# Nanobody changes against a transcription initiation protein

Target, transcription initiation protein: MAKFITIGYGDRAGYESTAEVVREAAHTHDARLREAGAVMGAAGDPVRVRNHDGAGTRTDEGPYMRSDLPVAGFALIEAADIGEATRLVSQTPCAVAQGVVEIWPLTAP

Starting nanobody, numbered sequentially along the chain like the target: EVQLLESGGGLVQPGGSLRLSCAASGRAGIVLSMAWFRQAPGKERELVSEIFFEGYTLYADSVKGRFTISRDNSKNTLYLQMNSLKPEDTAVYYCNALVIDDDELYDYWGQGTLVTVSS

The predicted pose of the binder on its target:
């Protein structure tokens, strides 16, 4: 089994414009993923950190990566490969509710 | 209107195997998934395994590598192959179907089948 970090992008407008039954099915799917071992969390406000050459810490508010939609949440999931990971996340709220889910394979150093 | 009937439960020694079956009947809208849940005495009902319409599967950490969910579409039957059984697997096992019908989401449940693992 391999591990994947997922990044869900979505906003309230996309969520509210999605049919209620589709949203309910997606939330049920997330609950099932959590029961199967997925770790999930809603995104808070990010902080960027730099300490080049160890010469002192500087921080800035806001995300480093840019996207058309805000980051809504994160998950750590296990799957045999990227294909299975894709199928697992295709039913999640961001995927079905006018958003997007990025899947990043997590490889051991 | 989906009706689910479980079978295959029983008494087995630790390390043993059982295969549970769930026969589905009736008519439903779109079946999103079928699953096995279990409830041990004094505990909340918990997901054991789920199989989605497209065939991909989920397993609880406690059963990974020991249990296998499968589906025979020609017989409209869901299976759970349970190997290397432990006393901790003792529970009533329930079949579940998650269905969208008339823009509503429904959970259908069977009556359950008892699995007892003891020496």
């Amino acid at each position: 089994m391999a591990k994947f970090i997922t990044i869900g992008y979505g906003d309230r407008a996309g969520y509210e414009s999605t049919a209620e039954v589709v949203r309910e099915a997606a939330h049920t799917h997330d609950a099932r993923l959590r029961e199967a071992g997925a770790v999930m969390g809603a995104a808070g406000d990010p902080v960027r950190v730099r300490n080049h050459d160890g010469a002192g810490t500087r921080t800035d508010e806001g995300p480093y990566m840019r996207s058309d939609l805000p980051v809504a949440g994160f998950a750590l999931i296990e799957a045999a490969d990227i294909g299975e990971a894709t199928r697992l996340v295709s039913q999640t709220p961001c995927a079905v509710a006018q958003g997007v889910v990025e899947i990043w394979p997590l490889t051991a150093p | 209107e989906v009706q689910l009937l479980e079978s295959g439960g029983g008494l087995v020694q630790p390390g043993g195997s059982l295969r549970l079956s769930c026969a589905a009947s009736g008519r439903a809208g779109i079946v999103l998934s079928m699953a096995w849940f279990r409830q041990a005495p004094g505990k909340e009902r918990e997901l054991v395994s789920e199989i989605f319409f497209e065939g991909y599967t989920l397993y609880a950490d406690s059963v990974k590598g020991r249990f296998t969910i499968s589906r025979d579409n020609s017989k409209n039957t869901l299976y759970l192959q349970m190997n290397s059984l432990k006393p901790e697997d003792t529970a009533v096992y329930y079949c579940n179907a998650l269905v969208i019908d008339d823009d509503e989401l429904y959970d259908y449940w069977g009556q359950g089948t008892l699995v007892t693992v003891s020496s």

All structures and effects on binding described here come from computation, not measurement.

## L58R and D107Q

In the starting design, our reference, binder Leu58 (CDR2) lies against target Arg32, Leu33 and Ala36, and Asp107 (CDR3) forms a salt bridge with Arg32. Changing both is predicted to diminish binding greatly. The mutant has no reliable placement. An arginine beside target Arg32 may be repelled, but neither change is isolated.

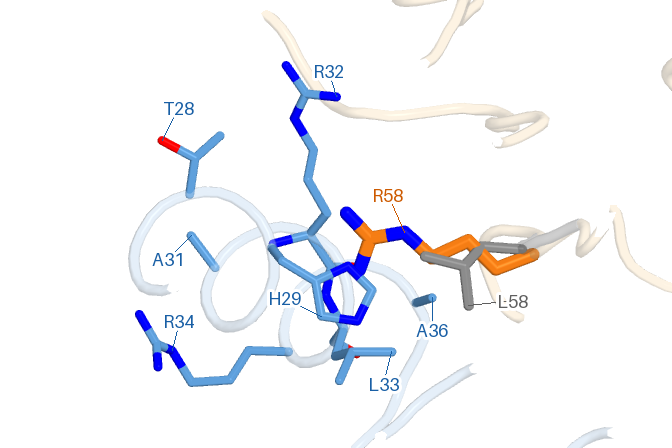
L58R overlaid on the reference pose near target Arg32, Leu33 and Ala36, with the old side chain gray, the new one orange and target residues blue. Only one of the repeated predictions is pictured each time, with dashes for its possible hydrogen bonds; some don't hold up in repeat predictions, and the text doesn't count them.

## L98Q and D103M

In CDR3, Leu98 rests on target Thr28 and Asp103 grazes Val21. This pair of changes is expected to reduce affinity sharply. The binding geometry becomes uncertain; losing a nonpolar side chain at 98 may contribute.

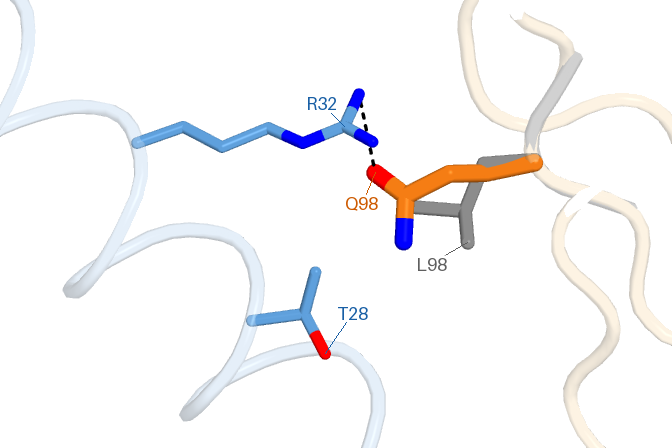
L98Q with target Thr28 and Arg32.

## E50F

Binder Glu50 (CDR2) lies along target Arg32 and pairs with its charge. Phenylalanine here is predicted to diminish binding severely. No dependable complex emerges, plausibly because a bulky neutral ring replaces the arginine's partner.

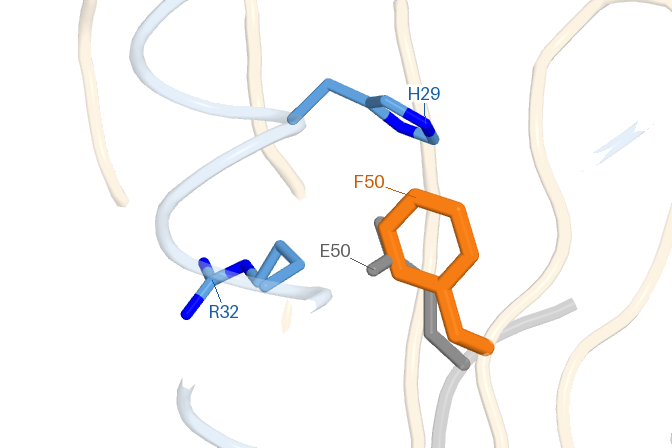
E50F with target His29 and Arg32.

## T57I

Binder Thr57 (CDR2) only brushes target Glu84 and Leu88. The isoleucine mutant is expected to have much reduced affinity. Its position on the target is unresolved, and such faint original contacts do not explain why.

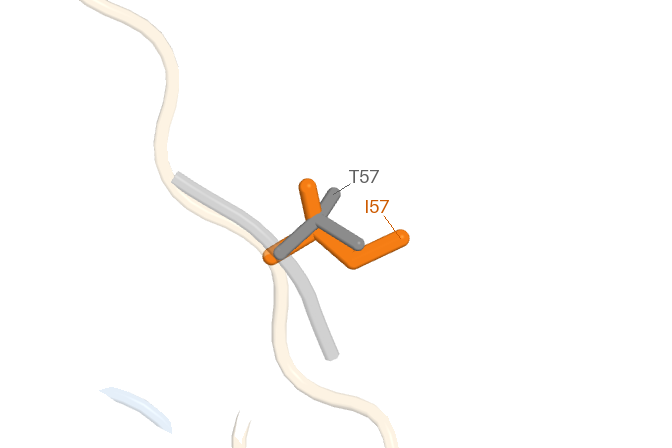
T57I overlaid on the reference pose, with no target residue close enough to draw.

## D107T

This time binder Asp107, salt-bridged to target Arg32, changes alone. Threonine is expected to enhance affinity, and the mutant becomes the reference. Thr107 makes no lasting target contact, so that bridge appears dispensable. With Glu50 already serving Arg32, a second carboxylate may cost more to desolvate than it returns.

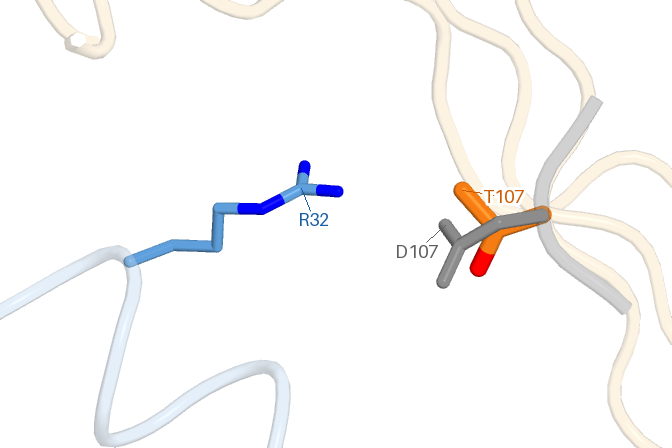
D107T with target Arg32.

## E50S and I100S

Binder Glu50 pairs with target Arg32, while Ile100 (CDR3) sits against Val21. With serine at both, a large drop in binding is predicted. The mutant cannot be placed with confidence. Serine supplies neither the charge nor the nonpolar surface, and either loss could matter.

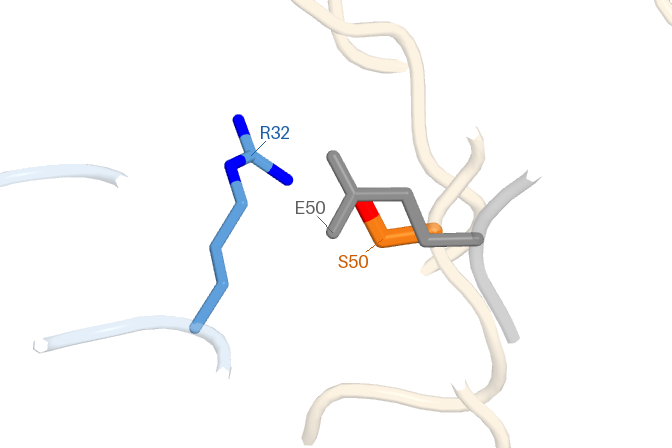
E50S with target Arg32.

## Y56S

Binder Tyr56 (CDR2) leans on target Arg87 and Leu88 and hydrogen-bonds to the Arg87 backbone. Serine is predicted to boost binding, so it joins D107T in the reference. Ser56 keeps contact with Leu88, while binder Phe52 now reaches Leu88 and Glu54 reaches Arg87. Removing the ring probably lets the loop settle closer to this helix.

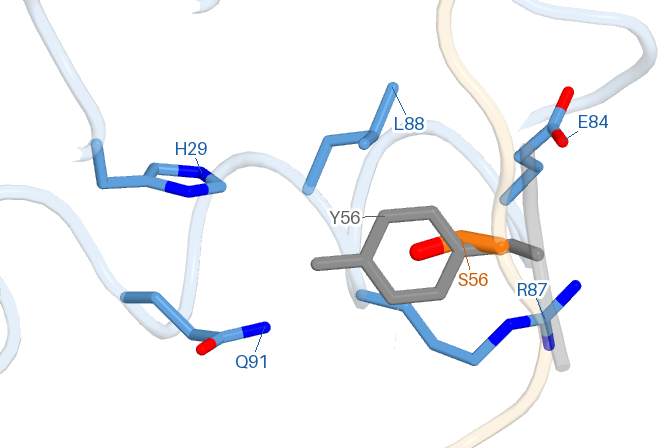
Y56S with target residues including Glu84, Arg87 and Leu88.

## E50D and L105I

Binder Glu50 holds target Arg32, and Leu105 (CDR3) covers Glu24 and Ala25. Together these conservative changes are expected to reduce affinity greatly. Yet Asp50 keeps the salt bridge, and Ile105 keeps both contacts and adds Val21. The contacts offer no explanation, though a shorter acid or a β-branched side chain might strain the fit.

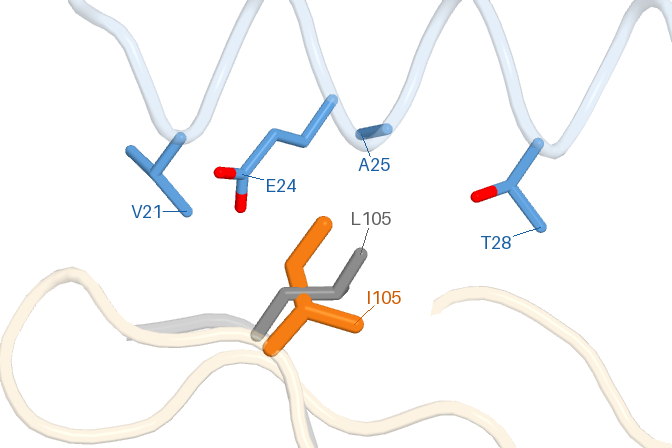
L105I with target Val21, Glu24, Ala25 and Thr28.

## A35Q

Binder Ala35 (CDR1) makes marginal contact with target Arg32. Glutamine is predicted to diminish binding steeply. The model finds no trustworthy arrangement, suggesting there is little room for a longer side chain beside the arginine.

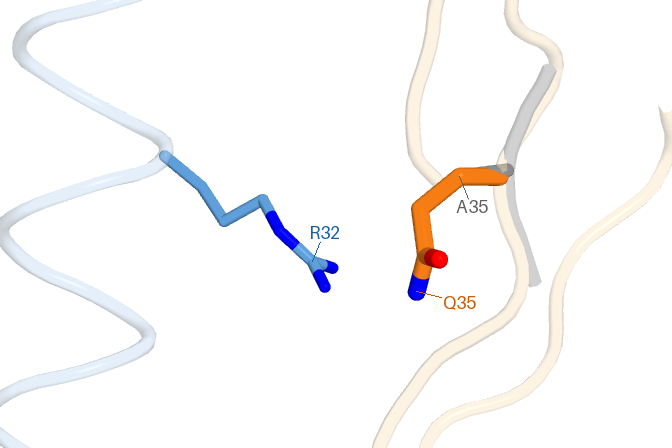
A35Q with target Arg32.

## I100L

Binder Ile100 sits against target Val21. Its isomer leucine is expected to reduce affinity. Leu100 only skims the valine, so side-chain shape seems to matter here as well as hydrophobicity.

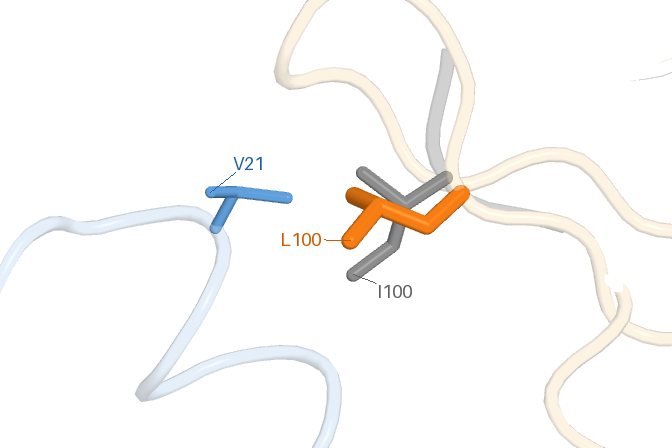
I100L with target Val21.

## N96D

Binder Asn96 (CDR3) hydrogen-bonds to target Arg32. For the aspartate mutant, the prediction is greatly diminished binding. Asp96 does form a salt bridge with Arg32, but burying another acid near Glu50 may be too costly, an interpretation that also fits D107T.

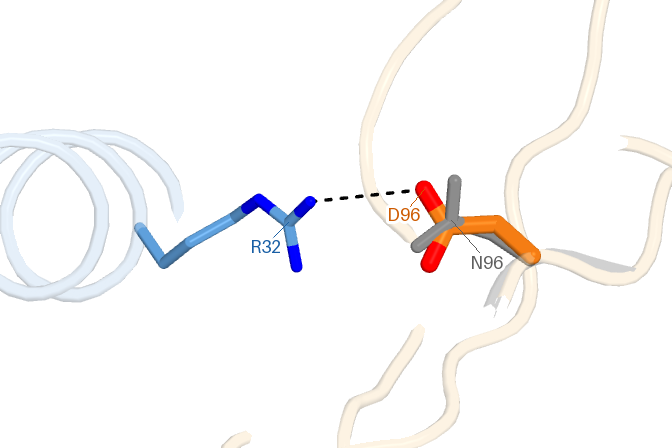
N96D with target Arg32.

## S33Q

Binder Ser33 (CDR1) is in light contact with target Arg32. A large reduction in affinity is expected with glutamine. No well-defined complex results; as at binder position 35, crowding is a likely cause.

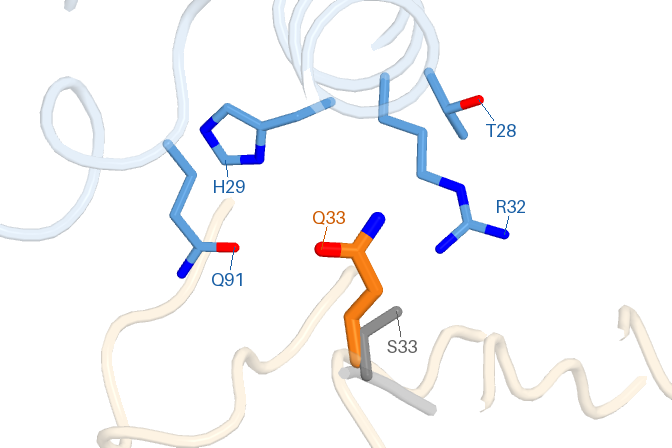
S33Q with target Thr28, His29, Arg32 and Gln91.

## L58I and L98I

In the reference, binder Leu58 contacts target Arg32, Leu33, Ala36 and Leu88, and Leu98 contacts Thr28. Isoleucine at both is predicted to boost binding, and both changes are carried forward. Ile58 retains all but Leu88, while Ile98 lightly touches Thr28 and Arg32. Binder Thr57 gains a backbone hydrogen bond to target Glu84, and binder Leu47 loses Arg32. A small repositioning may explain the gain, which cannot be assigned to either change alone.

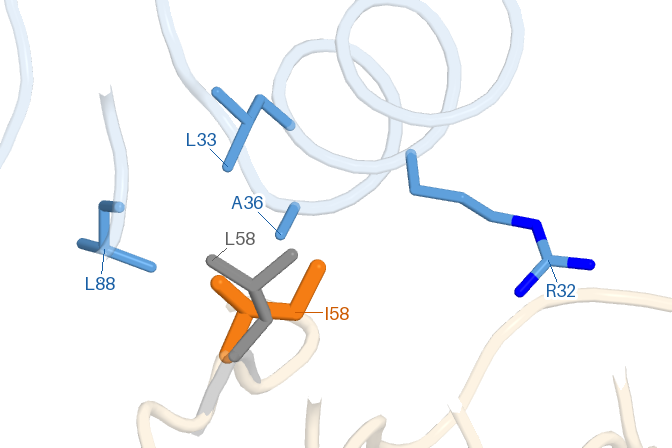
L58I with target Arg32, Leu33, Ala36 and Leu88.

## E54K and L105I

Binder Glu54 (CDR2) lies against target Arg87, and Leu105 against Glu24 and Ala25. The double change is expected to reduce affinity drastically. The nanobody adopts a different pose, with Lys54 salt-bridged to target Glu20 and Ile105 just reaching Ala31 and Arg34. Repulsion between lysine and Arg87 could be responsible, but L105I, present in both this mutant and the E50D one, is also suspect.

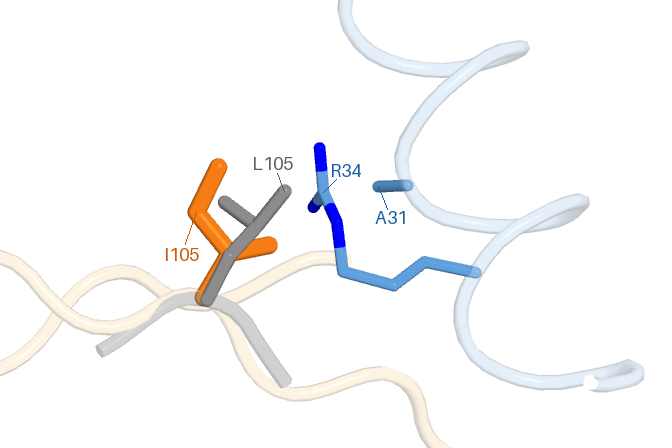
L105I with target Ala31 and Arg34, the reference binder overlaid on the new pose.

## L32F

Binder Leu32 (CDR1) grazes target Ala25. Phenylalanine is predicted to diminish binding. The ring makes fuller contact with Ala25 and reaches His29, but the hydrogen bond from binder Thr57 to target Glu84 disappears. Extra bulk here may shift CDR2 out of place.

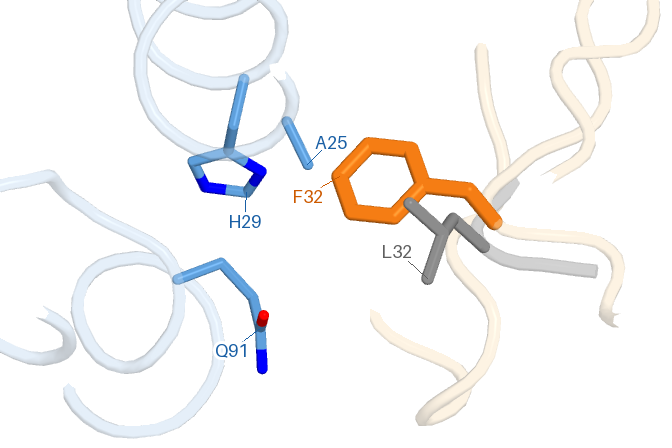
L32F with target Ala25, His29 and Gln91.

## V31L

Binder Val31 (CDR1) has no persistent contact with the target. Leucine is expected to leave affinity essentially unchanged, and the reference keeps valine. Leu31 also stays clear of the target, which probably explains the indifference.

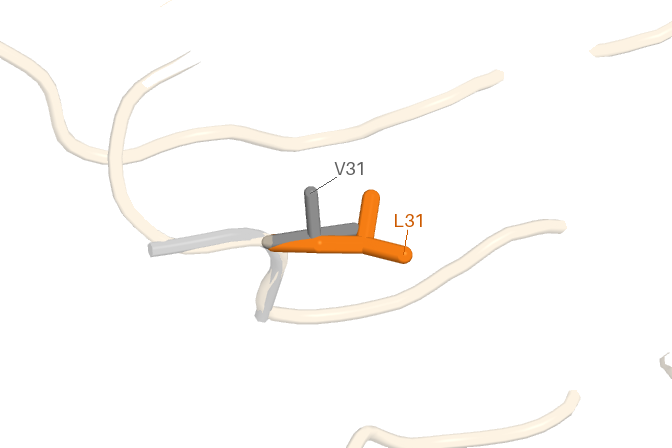
V31L, with no target residue close enough to draw.

## A35D

Binder Ala35, at the edge of target Arg32, now becomes aspartate. Predicted binding is greatly diminished. The complex is again poorly determined despite the complementary charge. As with glutamine, a larger polar side chain probably does not fit.

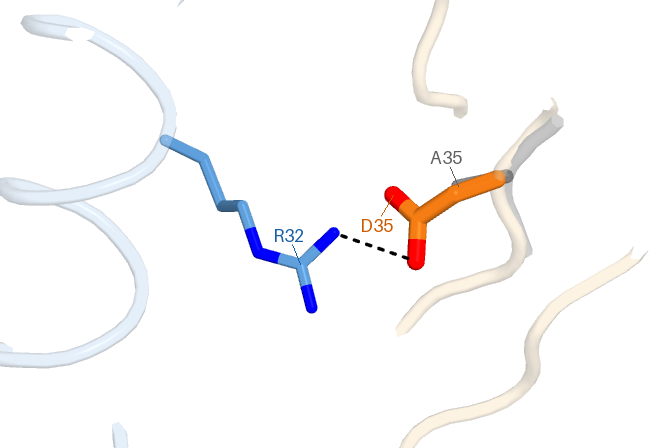
A35D with target Arg32.

## The resulting design

The best design combines Y56S, L58I, L98I and D107T. Its interface is modelled with confidence, and it is expected to have far higher affinity than the start.

Final sequence: EVQLLESGGGLVQPGGSLRLSCAASGRAGIVLSMAWFRQAPGKERELVSEIFFEGSTIYADSVKGRFTISRDNSKNTLYLQMNSLKPEDTAVYYCNAIVIDDDELYTYWGQGTLVTVSS

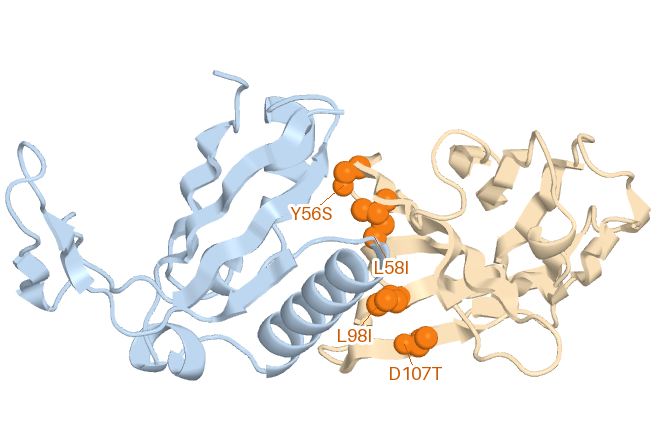
The final complex, with the target pale blue, the binder pale orange and the side chains that differ from the start as orange spheres.

## What the target wants

The predictions favor a binder organized around target Arg32, with Glu50 providing the salt bridge, neutral Asn96 a hydrogen bond, and Phe37 and Ile58 nonpolar cover. Nearby, they favor small residues at binder positions 33 and 35 and threonine over aspartate at 107. Every mutant altering Glu50 fares far worse, though only phenylalanine is tested alone.

Along the same target helix, the favored partners are hydrophobic: Ile100 for Val21, Leu105 for Glu24 and Ala25, Phe52 for His29, Ile58 for Leu33 and Ala36, and Leu47 for Glu35. Isoleucine at 58 and 98 is supported only as a pair.

At the second helix, the predictions prefer serine to tyrosine at binder position 56. Ser56 meets target Glu84 and Leu88, Phe52 also reaches Leu88, Glu54 lies against Arg87, and Thr57 makes a backbone hydrogen bond to Glu84. Framework Lys64 adds a salt bridge to target Glu78, though no mutant probes it.

The predictions argue against extra acids around target Arg32, added bulk at binder positions 32, 33 and 35, isoleucine at 57 and leucine at 100. They also caution against judging a change by its own contacts: here a new salt bridge can accompany weaker predicted binding, and a lost one stronger.